# Nanobody variants against an arabinanase C-terminal domain-containing protein

## The target surface

The binder covered a surface formed mainly of β-strands and their neighbouring loops on the target, an extracellular endo-alpha-(1->5)-L-arabinanase C-terminal domain-containing protein. The binder was a 122-residue nanobody (VHH). All structures and changes in binding were computed, not measured.

Target sequence: MKNKIQLFLFFLLVFSNFGFSQEKTIPAKTNINGVWEDINSGVQNAVAIITEQNGKVIFSHYLEWKGQKFTESGIGKRTGNTIIYTVDVTLPIEGWATQGTHTLTLSADGNTLEGTYIDNKKRTGAIAFKRVR

Starting binder: EVQLVESGGGLVQPGRSLTLSCAASGFTSSNNVMGWYRQAPGKQRELVALIDDVVTLYADSVKGRFTISRDNAKNSIYLQMNSLRPEDTALYYCAKYEPKVGYGFDQPPAYWGQGTQVTVSS

Backbone model:
């Protein structure tokens, strides 16, 4: 059984925001500054803080994977709605790549980052974040 | 519907160059990861190069000799192979990924071409 703990976090995040009384058109956010939930299955309690200034991107990411707690950090650039950054794992984790490059696209409403990664174990996969704040 | 068509393989002498092409059709992609793999006789298929938008990655055995590139207007990727060696002899495959959130961290290519043969021999 694959427990979708991120699915529960997704519901909680939507439920919390839905309780706010303003259901009008949410303004599109053009910057990516903020707190983002990692909604990829296989990681738990995963959250990123993204800072954007003048096209530069700083990325800090807390994850839990197979009972291990760790962080990744990285620097990159934003061009239009494309964000590309390289991450390093701050401490080596058995079975987890030590470096990777993430290529993300910001959604039209400014609240989702979706894309792919390529890592130094020569693997690729999907990655997605939902804006918390 | 999805097709990947490789071309450009052939028989060449060591030290020479070849350019492989892969034309892709039949899909609208929200991701752009494509790559080249090769399989030599009696060996497992191995990764040669990957490309996402501007990001590239190479197998150690080809780094500095091979260059992957992409032309988005033609939905094509290329592999420029310089300084070819007999050990580069293989069937070369184009591959396209369609990674999905929730399917794990190391997802294999979703689509493969038929392969184009490269033979490096004197």

Numbering ran sequentially along each chain, without an antibody scheme. Initially, the binder's CDR2 loop lay over target Thr101, Thr103 and Ile118, CDR1 met Thr116 and Thr124, and CDR3 spanned Arg123 to Ala126 and the loop around Ser41. Each trial applied one or two swaps to the running best.

## CDR2 and CDR3 across the strands and loops

In trial 1, D52T with G102V was predicted to be detrimental to binding. Binder Asp52 had hydrogen-bonded to target Thr103 and Thr116, and the backbone of binder Gly102 to target Ser41. The variant could not be placed reliably, and neither swap could be blamed alone.

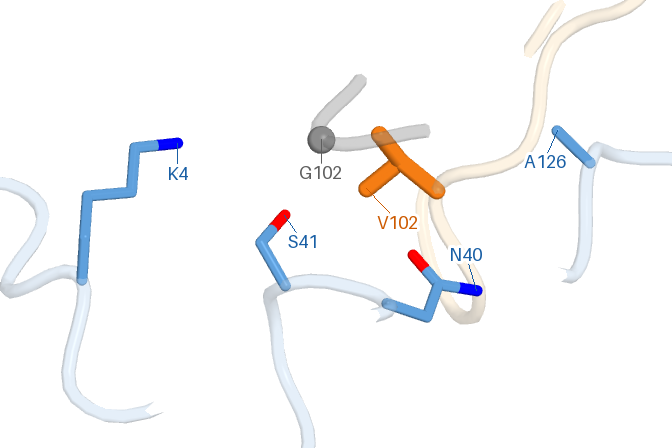
G102V overlaid on the earlier pose near target Asn40, Ser41 and Ala126, with the old side chain gray, the new one orange and target residues blue. In every panel, a dashed line is a polar contact in that particular model; some don't hold up in repeat predictions, and the text doesn't count them.

After Y97R and F105L in trial 2, the binder was expected to hold the target more loosely than the running best did. Binder Tyr97 had rested on target Thr124, and binder Phe105 on target Gly42, Val43, Trp96 and Tyr117. Both rings were removed, but no dependable structure showed which loss mattered.

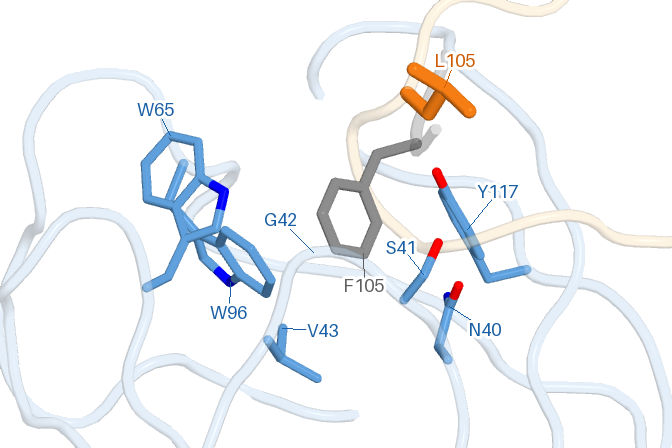
F105L overlaid on the earlier pose near target Val43, Trp96 and Tyr117.

With L57Q and V101Y in trial 3, modelled binding moved downward. Binder Leu57 had lain against target Ile118 and Lys122, and binder Val101 against target Asn40 and Ala126. Polar glutamine may have covered Ile118 poorly, or tyrosine may have fitted badly; the new arrangement was uncertain.

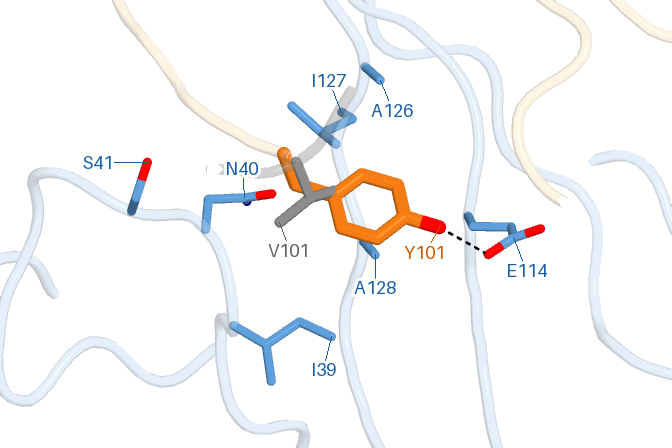
V101Y beside target Asn40, Glu114 and Ala126.

The trial 4 variant, V101R with F105I, was predicted to be affinity-enhancing and became the running best. Binder Arg101 kept valine's contact with target Ala126, reached Ala128, formed a salt bridge with Glu114 and made a backbone hydrogen bond to Ser41. Binder Ile105 gave up most of phenylalanine's packing and only grazed target Tyr117 and Arg123.

Nearby, binder Lys100 and Gly102 gained backbone pairing with target Ala126, and Gly102 also bonded to target Tyr117, while binder Gln107 lost its pairing with target Thr124. CDR3 appeared to have resettled, an effect attributable to neither swap alone.

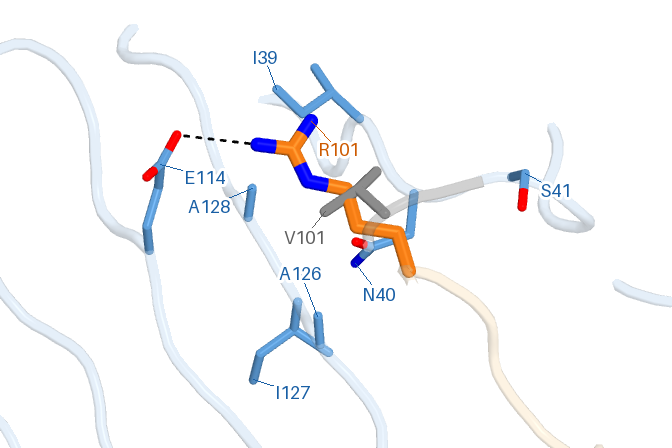
V101R beside target Ser41, Glu114, Ala126 and Ala128.

Trial 5 evaluated Y103M with D106W, giving a far looser predicted binder. In the running best, binder Tyr103 hydrogen-bonded to target Asp38 and Asn40 and touched Ile127, Val43 and Trp96, the latter two formerly covered by binder Phe105. Binder Asp106 leaned on target Arg123. No reliable pose emerged. Methionine lacks tyrosine's ring and hydroxyl, although the bulky tryptophan could also have been responsible.

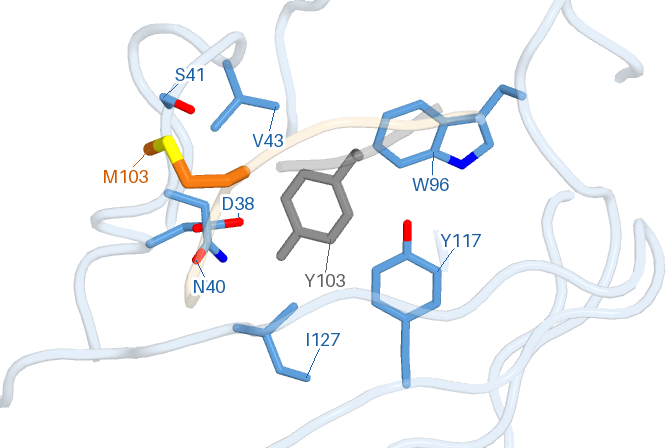
Y103M overlaid on the earlier pose near target Asp38, Asn40, Val43 and Trp96.

## The threonine-rich face and its edge

In trial 6, D52W placed far below the running best in predicted binding. Binder Asp52 had hydrogen-bonded to target Thr103 and touched Ile118. An indole was plausibly too large for this spot on the strands, though the variant's position remained unresolved.

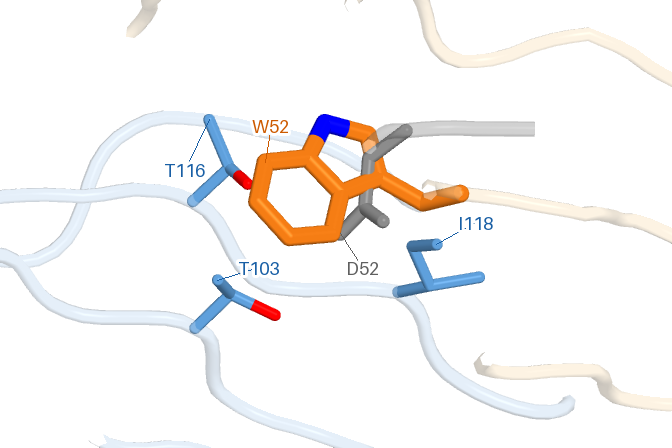
D52W beside target Thr103, Thr116 and Ile118.

In trial 7, V33Y was computed to be strongly detrimental. Binder Val33 had sat against target Thr116 and Thr124. Tyrosine yielded no trustworthy complex, perhaps because its ring needed more room than the compact valine.

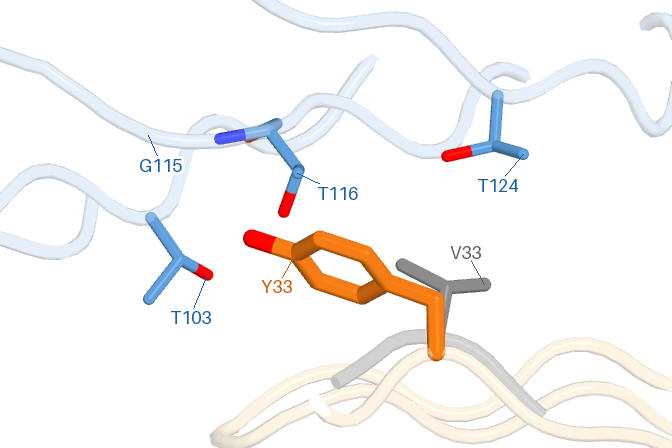
V33Y overlaid on the earlier pose near target Thr116 and Thr124.

After Q107N in trial 8, the binder was expected to hold on about as tightly as the running best, and the swap was not kept. Binder Gln107 had only brushed target Thr124 and Gly125. The shorter asparagine hydrogen-bonded to the Thr124 backbone, and binder Arg101 gained contact with target Asn40, without evident benefit.

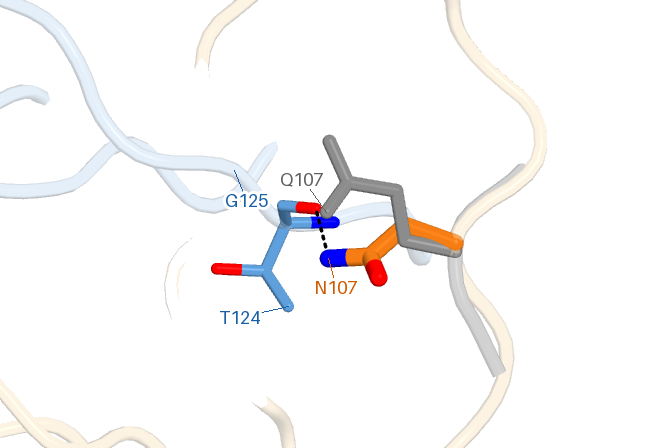
Q107N beside target Thr124 and Gly125.

With D52F in trial 9, modelled binding fell sharply. Phenylalanine could not reproduce the hydrogen bond from binder Asp52 to target Thr103, and its placement was uncertain. Together with tryptophan, it suggested that aromatic bulk suited this position poorly.

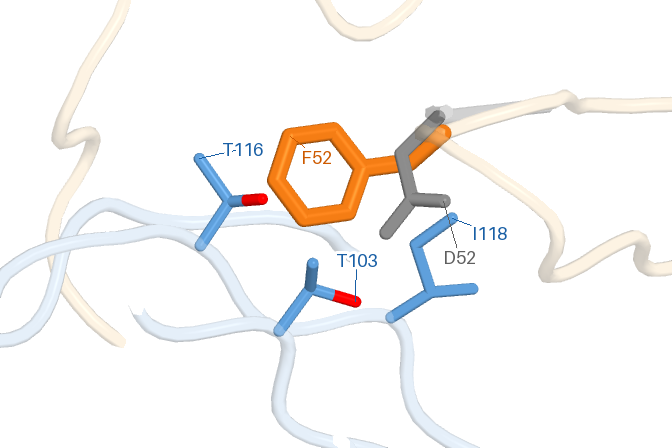
D52F overlaid on the earlier pose near target Thr103, Thr116 and Ile118.

The trial 10 variant, Y97F, was predicted to be affinity-preserving and was not carried forward. Either ring at binder position 97 rested on target Thr124, so the hydroxyl appeared dispensable.

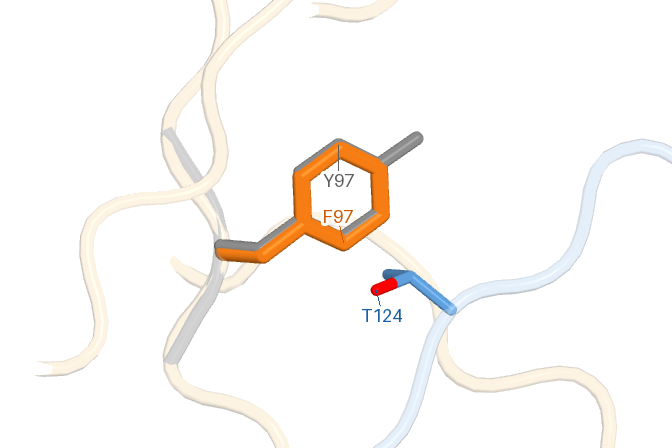
Y97F beside target Thr124.

Trial 11 tested V55S with P99G, and the result was modelled as a much looser binder. Binder Val55 had contacted target Thr101, and binder Pro99 had covered target Gly125 and Ala126. Both swaps removed nonpolar surface, and glycine may also have loosened CDR3, but no credible pose was available to check this.

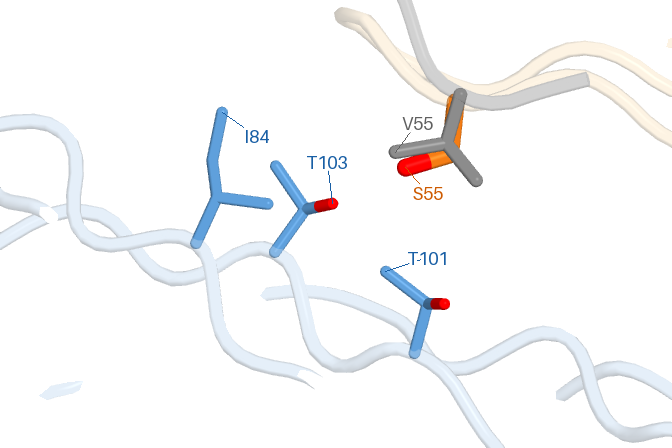
V55S beside target Ile84, Thr101 and Thr103.

In trial 12, K100F ranked well below the running best in computed binding. Binder Lys100 had engaged target Ala126 through backbone pairing, so its contacts did not explain the large loss. The variant could not be positioned with confidence; a changed loop shape was one possibility.

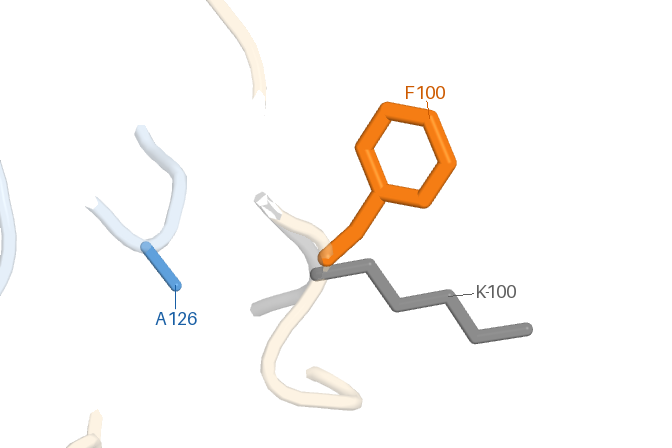
K100F beside target Ala126.

In trial 13, D52Q was predicted to be beneficial and joined the running best. Binder Gln52 still touched target Thr103 but hydrogen-bonded to Thr116 instead, and no longer met Ile118. Binder Arg101 lost its backbone bond to target Ser41. Glutamine's longer, flexible amide probably suited the threonine hydroxyls while avoiding the bulk of a ring.

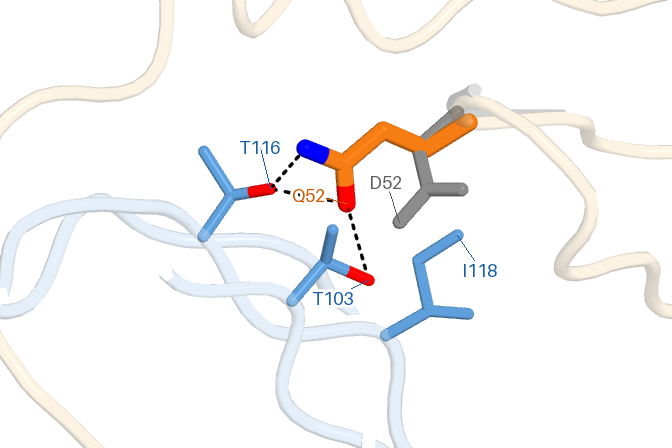
D52Q beside target Thr103, Thr116 and Ile118.

After V33N and D106E in trial 14, the predicted hold on the target was looser than that of the running best. Binder Asn33 hydrogen-bonded to target Thr116 and Thr124 but lost valine's packing on Thr124, and binder Glu106 lost aspartate's contact with target Arg123. Binder Gln52 gained contacts with target Thr116 and Ile118. The added hydrogen bonds may not have repaid the lost packing and the cost of removing water from polar groups.

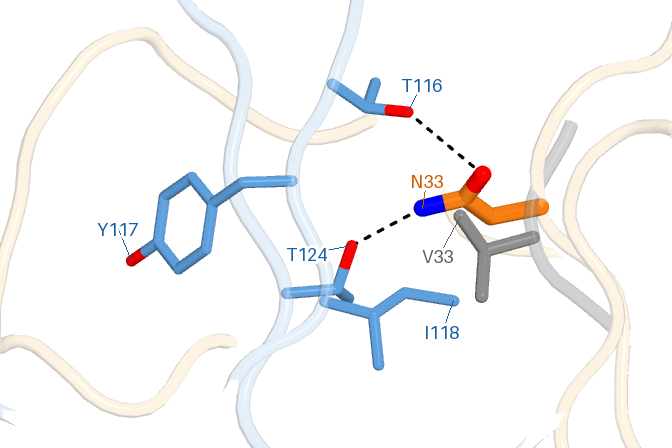
V33N beside target Thr116 and Thr124.

## The CDR3 tip and the CDR2 flank

With G102F and Y103Q in trial 15, modelled binding dropped steeply. Binder Phe102 touched target Ser41 but lacked glycine's backbone bonds to Tyr117 and Ala126. Binder Gln103 made no lasting contact, leaving the target patch around Asp38, Val43 and Trp96 that tyrosine had covered. Either loss could have accounted for the decline.

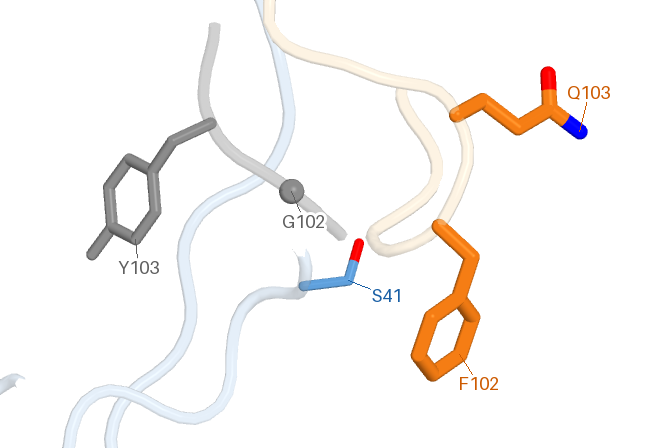
Y103Q and G102F near target Ser41, with the old binder overlaid on the new pose.

The trial 16 variant, V55S with G102F, was predicted to be strongly affinity-lowering. Binder Val55 had lain against target Ile84 and Thr101, and binder Gly102 had bonded to target Tyr117 and Ala126. The new contacts could not be established. Both swaps had appeared in earlier unfavourable pairs, but neither was tested alone.

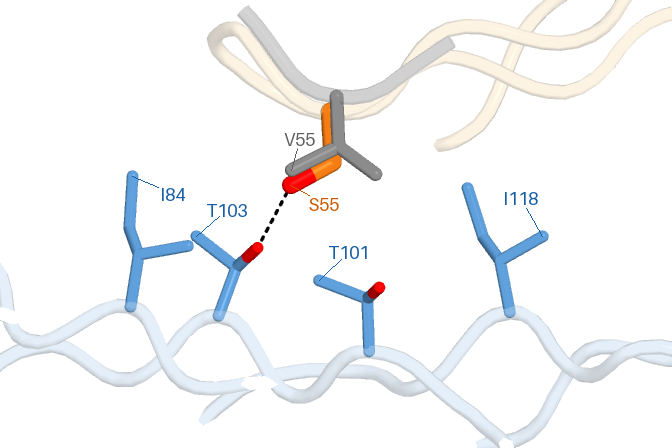
V55S beside target Ile84, Thr101 and Ile118.

Trial 17 evaluated D53L with G102V, giving a tighter predicted binder that became the running best. Binder Asp53 had scarcely reached target Thr82 and Ile84, whereas leucine settled against Thr103. Binder Val102 kept the backbone bond to target Tyr117 but lost the pairing with Ala126. Binder Arg101 gained contact with target Asn40 and backbone pairing with Ser41, while binder Tyr103 lost its hydrogen bond to Asn40. At target Lys122, a salt bridge from binder Asp60 replaced packing by binder Leu47.

Leucine's nonpolar contact may have helped, but the swaps were not separated. G102V had also featured in the unfavourable first trial, so its partner swap or the surrounding sequence evidently mattered.

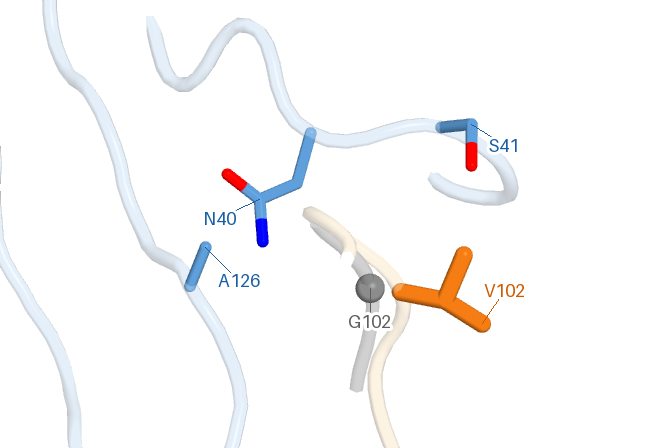
G102V beside target Asn40, Ser41 and Ala126.

## The whole interface

The best design overall carried D52Q, D53L, V101R, G102V and F105I. Its predicted binding was far better than the start's, and its interface was modelled with moderate confidence.

Final binder: EVQLVESGGGLVQPGRSLTLSCAASGFTSSNNVMGWYRQAPGKQRELVALIQLVVTLYADSVKGRFTISRDNAKNSIYLQMNSLRPEDTALYYCAKYEPKRVYGIDQPPAYWGQGTQVTVSS

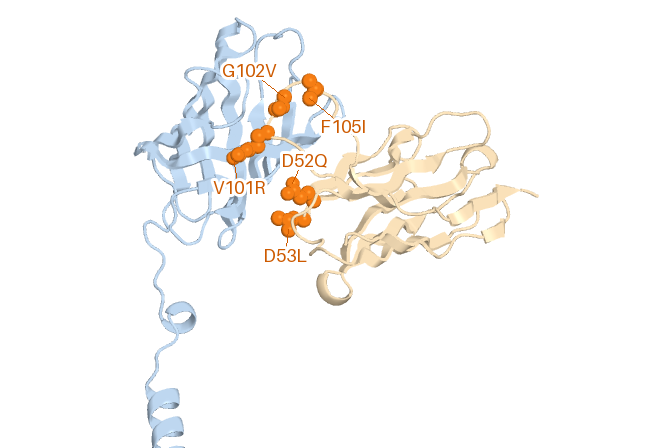
The final complex, with the target pale blue, the binder pale orange and side chains differing from the start as orange spheres.

On the target's threonine-rich strands, the predictions favoured aliphatic side chains around a flexible polar one. Binder Gln52 hydrogen-bonded to target Thr116, while binder Val33, Leu50, Leu53, Val55 and Leu57 covered the nearby threonines and isoleucines. Either tyrosine or phenylalanine served at binder position 97.

In CDR3, the favoured arrangement placed binder Pro99, Lys100 and Arg101 along target Ala126, a small residue at position 102 with its backbone bonded to target Tyr117, and binder Tyr103 against target Asp38, Val43 and Trp96. Most of this evidence came from paired swaps, and the salt bridge from binder Arg101 to target Glu114 was absent from the final model.

The predictions most clearly disfavoured aromatic residues at binder positions 33, 52 and 100. Less directly, they argued against phenylalanine at 102 and against replacing Val55, Pro99 or Tyr103. They favoured keeping close packing and CDR3 backbone bonds over adding hydrogen bonds for their own sake.